The target was the Exosporium leader peptide from Bacillus.

Target sequence: MTGPTGATGATGMTGLGVTPAFGMLNTDPVTDIPAVTDTNIDFTVTGPFSGVILSTADNSITVGSTGVYAVTFSTGVSVFGEDSGILIINFTINDTVNFLSQIRIDLDQGNRIMVSKIVLLSLNQGDVLRVLIRLSSGPVSFGDASFVVEKVG

Starting minibinder sequence: MRIEDRIEFDRKGNLVKIRYVLFPSEDFTLVYQAYLQWDKETKEWKAKNGFVIKYDKKTKTNRLLKKMKGDEFEPFLLQ

Predicted starting complex, target first:
């Protein structure tokens, strides 16, 4: 058990507001990634985690306990070349699209924005979360993306 | 051939450039997208990784053709 340094990792003690389950996946730090319809976002970097399974190979976060989770996705979105673009993104739970998580972006040529959405989801132990590009139209790229879960109840 | 650059800082504080080199044709645009990092010692942009993308103008879809490492970029993609 760790004392004054705070609780992390293995079995910890009662304390200081430490959330028992959390995790983060990220895309490459700054590289824009071409958006492709009907593909899961490819995460290549793990962040801090406890009580969940992170898989860059499977582009997923698997929750280890039933409860309510705050689930956040954020990304930069840009359009290259001369066309405008549309990007629609949703979380999936066990490969089923979650409607509440939907993000839709319409961008004129040459523009870039950052977008973010957080939802609360009731999840069961073993539920697998991914981030799906449901539609990409135009020369759309995304990047600097983070996918975060945190159990809140 | 067009070049579209964007300057940023990465999460480690390095100065970086996202470069798109576009080769348009009638039906497609071939796109080399590169992540370049400023090397303070040599004072040059060094390619780290990137993608080769085929953008279909008729369907408005991207096809990822290849993920590239820095030493695979052609010289014209570097400063």
């Amino acid at each position: 058990m760790t004392g004054p340094t705070g609780a992390t990792g293995a079995t910890g003690m009662t304390g200081l507001g430490v959330t028992p389950a959390f995790g983060m996946l990220n895309t490459d730090p700054v590289t824009d990634i071409p958006a492709v319809t009907d593909t899961n976002i490819d995460f290549t970097v793990t962040g801090p985690f406890s009580g969940v399974i992170l898989s860059t190979a499977d582009n997923s976060i698997t929750v280890g306990s039933t409860g309510v989770y705050a689930v956040t996705f954020s990304t930069g979105v840009s359009v290259f070349g001369e066309d405008s673009g549309i990007l629609i993104i949703n979380f999936t739970i066990n490969d089923t699209v979650n409607f509440l998580s939907q993000i839709r972006i319409d961008l004129d040529q040459g523009n870039r924005i950052m977008v973010s959405k957080i939802v609360l989801l009731s999840l069961n132990q073993g539920d697998v979360l991914r981030v799906l590009i449901r539609l990409s139209s135009g020369p759309v790229s995304f990047g600097d993306a983070s996918f975060v879960v945190e159990k809140v109840g | 051939m067009r070049i579209e650059d964007r300057i940023e800082f990465d999460r480690k504080g390095n100065l970086v450039k996202i470069r798109y080199v576009l080769f348009p044709s009638e039906d497609f645009t071939l796109v080399y997208q590169a992540y370049l990092q400023w090397d303070k010692e040599t004072k040059e942009w060094k390619a780290k990784n990137g993608f080769v993308i085929k953008y279909d103008k008729k369907t408005k879809t991207n096809r990822l053709l290849k993920k590239m490492k820095g030493d695979e970029f052609e010289p014209f993609l570097l400063q």

Every structure and every judgement of binding reported here came from computation, and none from experiment.

## Round 1: Asn62

The substitution Asn62Glu left the prediction essentially unchanged, and the starting design remained the parent. In the binder's fifth strand, Asn62 hydrogen-bonded to the backbone of target Ala35 and Val140. Glutamate kept these bonds and also rested against target Pro34, Phe80 and Pro139, but the added contact brought no evident benefit.

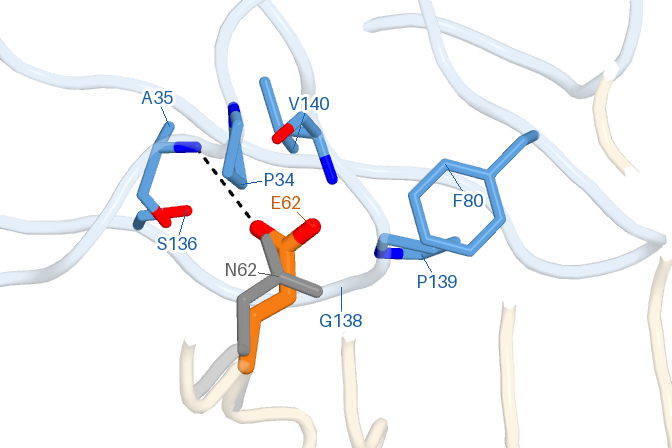
Asn62Glu near target Pro34, Ala35, Phe80 and Val140, with the old side chain in gray, the new one in orange and target residues in blue. Each close-up shows one of several predicted models, with close polar atoms joined by dashes; the discussion ignores those that don't recur across predictions.

## Round 2: Phe51

Phe51Tyr scored about level with the parent and was not retained. Either ring, projecting from the binder's fourth strand, lay against target Ile33 and Pro34. The added hydroxyl found no hydrogen-bonding partner on the target, which may explain why the two residues were interchangeable.

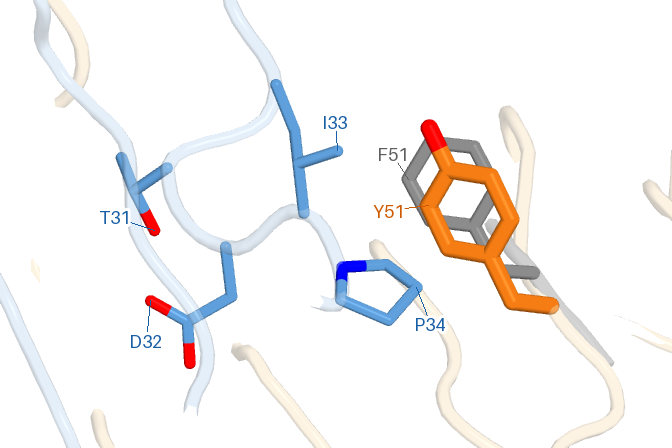
Phe51Tyr beside target Thr31, Asp32, Ile33 and Pro34.

## Round 3: Lys67

With Lys67Glu, predicted affinity held steady, and the parent was kept. Reversing this charge in the binder's fifth strand removed a salt bridge to target Asp42, and the glutamate formed no lasting contact in its place. The bridge therefore appeared to contribute little.

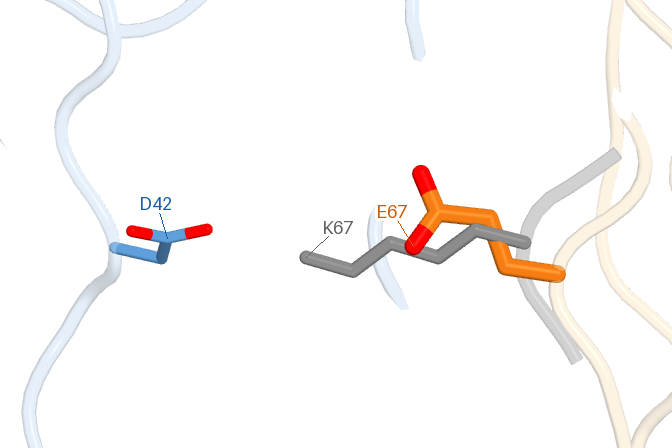
Lys67Glu shown with target Asp42.

## Round 4: Tyr55

Tyr55Ile came out behind in the prediction and was discarded. Tyr55, in the binder's fourth strand, had hydrogen-bonded to target Asp83 while lying against that residue, Gly138 and Pro139. The variant could not be placed reliably on the target, so its contacts were unknown. Isoleucine has neither a hydroxyl nor a long, flat side chain, and probably could not span these target loops as tyrosine did.

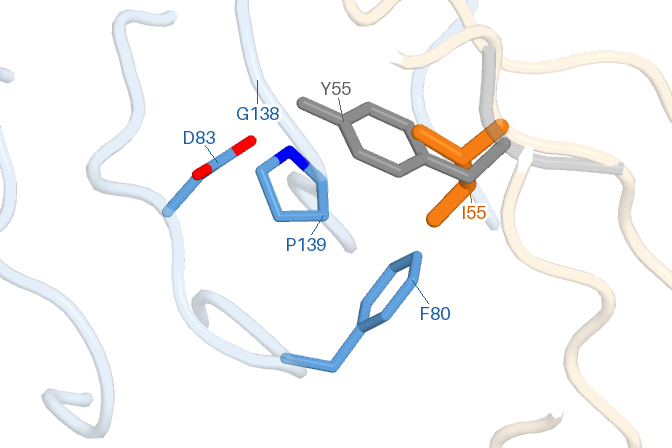
Tyr55Ile, superimposed on the parent's pose, with target Phe80, Asp83, Gly138 and Pro139.

## Round 5: Arg11

Arg11Lys made no appreciable difference to the prediction and was not adopted. From a binder loop, arginine had touched and hydrogen-bonded to target Asn26, and had engaged target Asp144 through both a salt bridge and a bond to its backbone. Lysine lay against Asp144 and preserved the salt bridge, suggesting that the lost hydrogen bonds were dispensable.

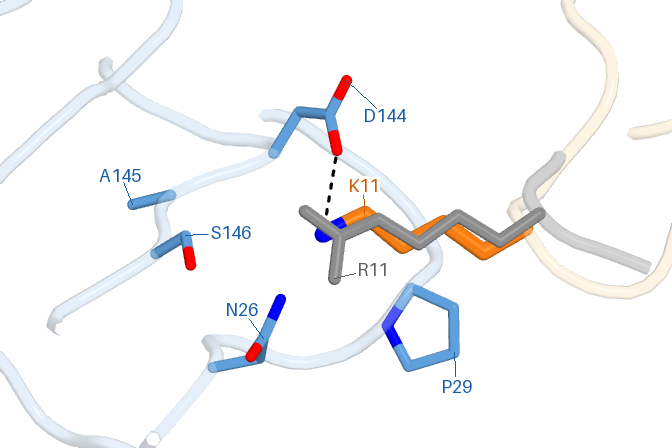
Arg11Lys among target Asn26, Pro29, Asp144, Ala145 and Ser146.

## Round 6: Ile18

Predicted affinity decreased with Ile18Asn, so the parent stood. In the binder's second strand, Ile18 had packed against target Asp32. Although an amide can in principle hydrogen-bond to aspartate, the variant yielded no dependable binding arrangement. The loss may have reflected poorer packing, or asparagine's weaker tendency to form strands.

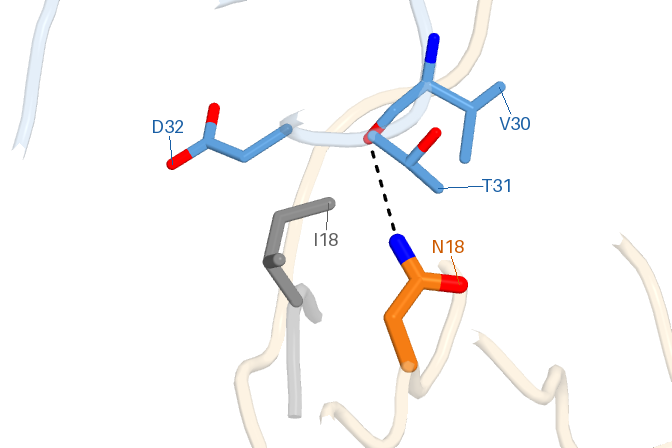
Ile18Asn with target Val30, Thr31 and Asp32.

## Round 7: Arg6, Arg11, Leu22 and Tyr55

The combination of Arg6Met, Arg11Gln, Leu22Pro and Tyr55Gln scored below the parent and was dropped. Arg6, in the binder's first strand, had formed a salt bridge with target Asp32 while lying against the like-charged target Arg112. Binder Arg11 had engaged target Asn26 and Asp144, Leu22 had only grazed target Phe80 and Gly81, and Tyr55 had reached target Asp83, Gly138 and Pro139.

The variant's position on the target was uncertain. Removing the positive charges, losing the tyrosine ring and placing proline in the second strand were all plausible liabilities, but their effects could not be separated.

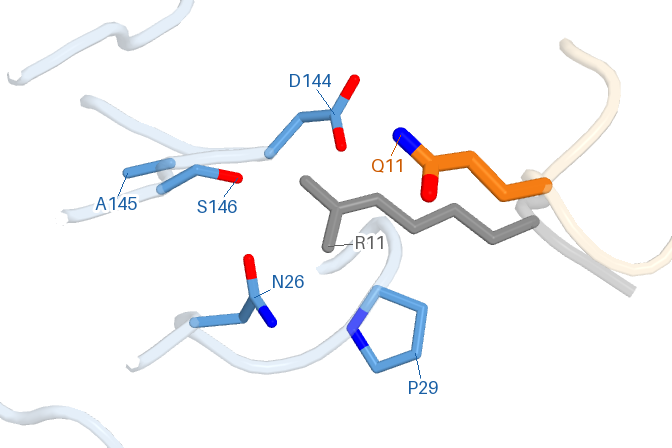
Arg11Gln, overlaid on the parent's pose, near target Asn26, Pro29 and Asp144.

## Round 8: Lys60

Lys60Arg improved the modelled interface, and the variant became the parent. In the binder's fifth strand, Lys60 had met the target only through a backbone-to-backbone hydrogen bond with Gly138. Arginine kept this bond, added a salt bridge to target Asp83, and hydrogen-bonded to target Ser137 and the backbone of Ser84. It also packed against target Ser137 and Gly138.

The broad guanidinium group can donate hydrogen bonds in several directions, which probably suited this acidic, polar site. Binder Tyr55 ceased to pack against target Asp83, a loss that the new interactions apparently outweighed.

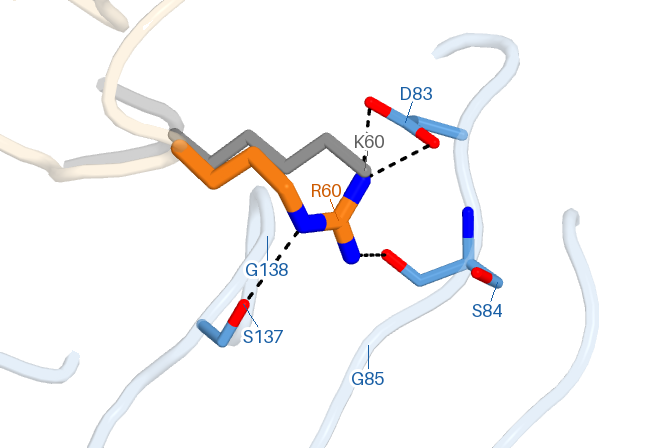
Lys60Arg with target Asp83, Ser84, Gly85, Ser137 and Gly138.

## Round 9: Arg11, Val16, Val31 and Asn62

Introduced together, Arg11Tyr, Val16Ile, Val31Glu and Asn62Trp caused a large decrease in predicted affinity and were rejected. In the parent, Arg11 had touched target Pro29 and paired with target Asp144, whereas Val16 had no persistent partner. Binder Val31, in the third strand, had rested on target Phe80, and binder Asn62 had bonded to the backbone of target Ala35 and Val140.

No trustworthy complex emerged for the variant. A charge beside the phenylalanine ring, or a bulky indole in place of a small amide, could have been disruptive, although no single substitution could be blamed.

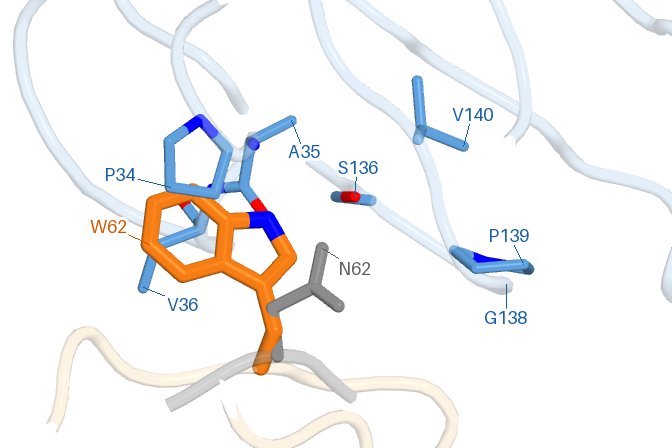
Asn62Trp, placed on the parent's pose, among target Pro34, Ala35, Val36, Pro139 and Val140.

## Round 10: Gln33

Gln33Leu fell far behind the parent in the prediction and was set aside. Gln33, in the binder's third strand, had made only marginal contact with target Asp32, and the leucine variant had no well-defined placement on the target. So slight an original contact did not explain so large a decline.

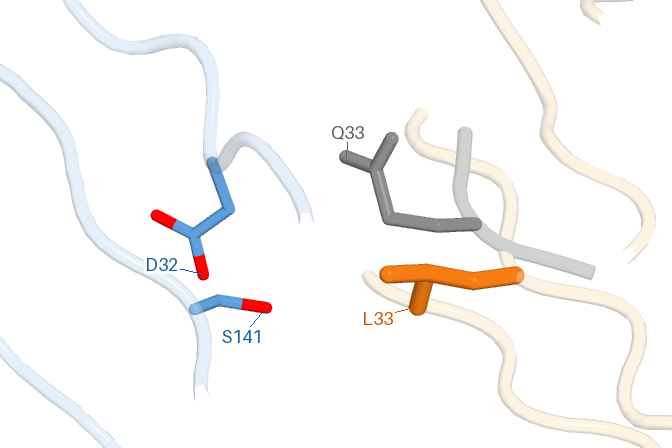
Gln33Leu, superimposed on the parent's pose, with target Asp32 and Ser141.

## Round 11: Phe9, Lys12, Gln33 and Phe51

A variant carrying Phe9Tyr, Lys12Glu, Gln33Leu and Phe51Tyr scored above the parent, and all four substitutions were carried forward. Binder Leu33 now packed against target Asp32, while binder Tyr51 maintained the ring's contact with target Ile33 and Pro34. Binder positions 9, in the first strand, and 12, in a loop, had no stable target contact before or after.

Alone, Gln33Leu had been strongly unfavorable and Phe51Tyr, on the starting design, neutral. The effect of leucine thus seemed to depend on the accompanying substitutions, in a way the contacts did not reveal, and the gain could be assigned only to the set.

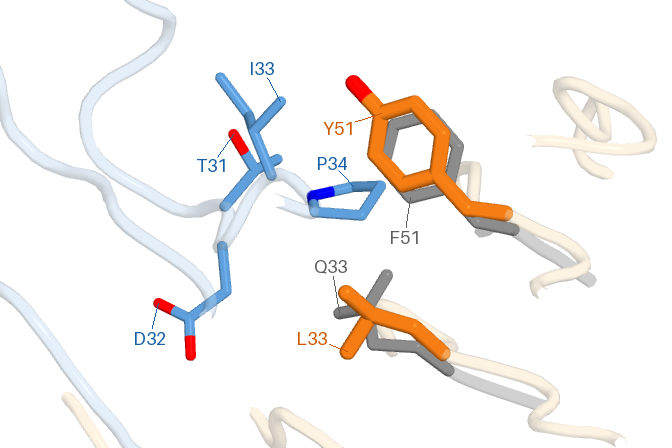
Phe51Tyr and Gln33Leu beside target Thr31, Asp32, Ile33 and Pro34.

## Round 12: Leu64

Predicted affinity increased with Leu64Ile, which was incorporated into the parent. Leucine in the binder's fifth strand had merely brushed target Pro34, whereas isoleucine packed against both Pro34 and Val36. Because the two side chains are isomers, the gain probably came from shape, with branching nearer the backbone fitting this nonpolar patch more closely.

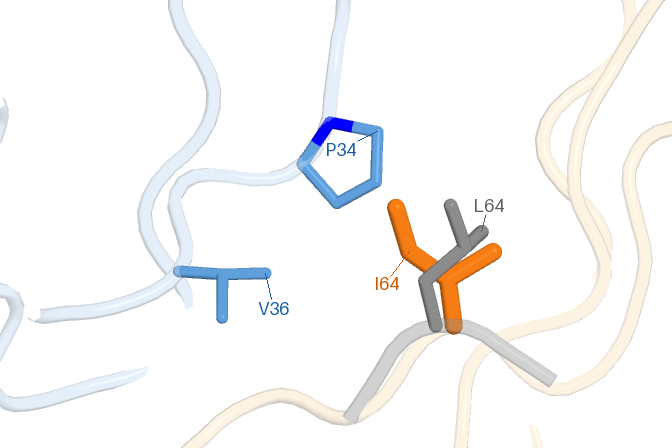
Leu64Ile next to target Pro34 and Val36.

## Round 13: Tyr20

The modelled interface deteriorated with Tyr20His, and tyrosine was kept. From the binder's second strand, Tyr20 had hydrogen-bonded to target Asp32 and Ser141 and packed against Asp32 and Phe80. Histidine preserved the packing but lost the hydrogen bonds, presumably because it could not reach as far as the tyrosine hydroxyl. Elsewhere, binder Tyr35 lost its contact with target Thr31, which may also have contributed.

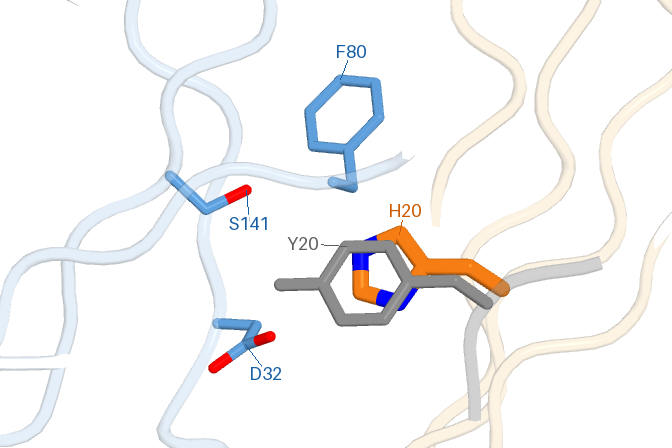
Tyr20His with target Asp32, Phe80 and Ser141.

## Round 14: Ile7

Ile7Leu came out roughly even in the prediction, leaving the parent unchanged. Neither residue at this position in the binder's first strand made sustained contact with the target, consistent with a conservative exchange outside the interface.

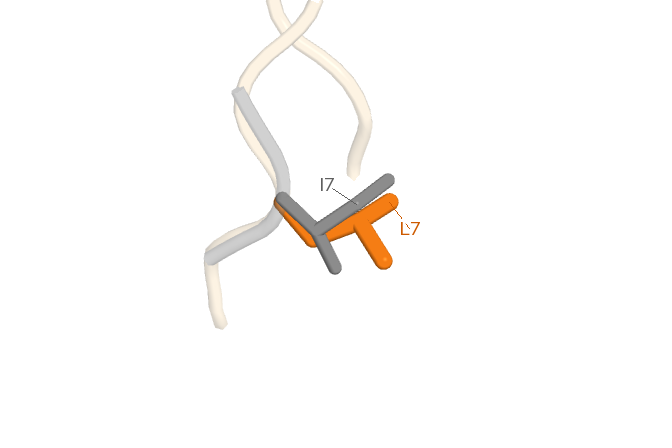
Ile7Leu, with no target residue near enough to be drawn.

## Round 15: Val31

Val31Leu scored far below the parent and was discarded. Binder Val31 had packed against target Phe80, but with leucine the binding geometry could not be established. Hydrophobicity alone was evidently insufficient. The longer side chain may have crowded the ring, or the third strand may have benefited from valine's β-branching.

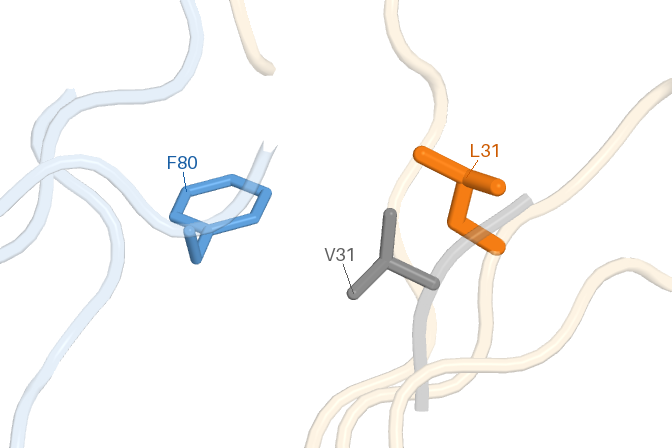
Val31Leu, overlaid on the parent's pose, beside target Phe80.

## Round 16: Tyr35

Tyr35Ser came out ahead in the prediction and was retained. In the binder's third strand, tyrosine had lain against target Thr31; serine instead hydrogen-bonded to the backbone of target Val30. A small polar residue may have accommodated this target loop better than a large ring. The gain came even though binder Asp10 lost its packing against target Val30 and binder Arg11 lost its salt bridge to target Asp144.

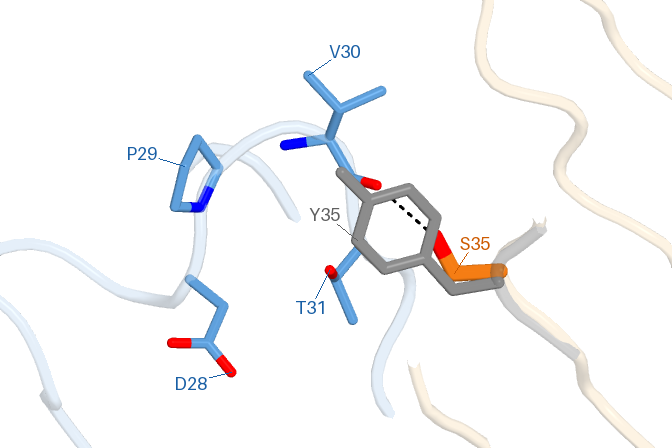
Tyr35Ser near target Asp28, Pro29, Val30 and Thr31.

## The final design and the target's preferences

The best design overall was the product of round 16, carrying Phe9Tyr, Lys12Glu, Gln33Leu, Tyr35Ser, Phe51Tyr, Lys60Arg and Leu64Ile. It scored far above the starting design, and its interface was predicted with confidence.

Final sequence: MRIEDRIEYDREGNLVKIRYVLFPSEDFTLVYLASLQWDKETKEWKAKNGYVIKYDKKTRTNRILKKMKGDEFEPFLLQ

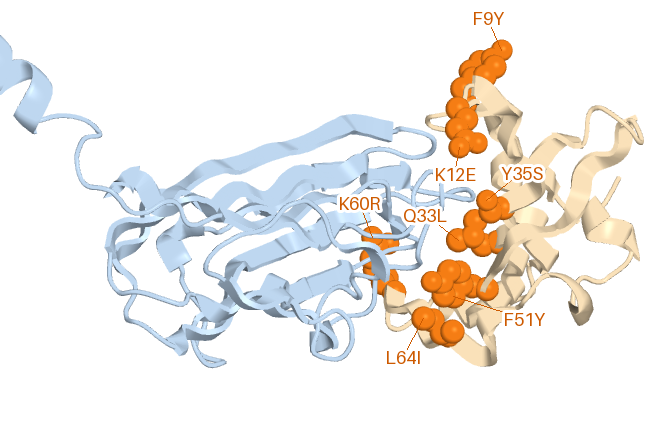
The whole final complex, with the target in pale blue, the binder in pale orange and side chains that differ from the start as orange spheres.

The predictions favored a binder whose strands presented closely fitting side chains to the target loop running from Val30 to Val36. Binder Val16, Ile18, Leu33, Ile53 and Ile64 supplied nonpolar packing, together with an aromatic ring at position 51, although Leu33 was favored only in combination with other substitutions. The backbone of the same loop offered hydrogen bonds to serine at binder position 35 and to asparagine or glutamate at position 62.

Around the target's aspartates, the models preferred long side chains with polar ends. Binder Tyr20 reached target Asp32 and Ser141, while binder Tyr55 and Arg60 linked target Asp83 to the segment around Gly138. Binder Arg2 and Arg6 also paired with target Glu82 and Asp32, respectively, though neither was tested alone. Against target Phe80, the compact binder Val31 was preferred.

By contrast, the salt bridges from binder positions 11 and 67 appeared dispensable. The changes to avoid, according to the predictions, were replacing Tyr20 or Tyr55 with shorter residues, making position 18 polar and enlarging position 31.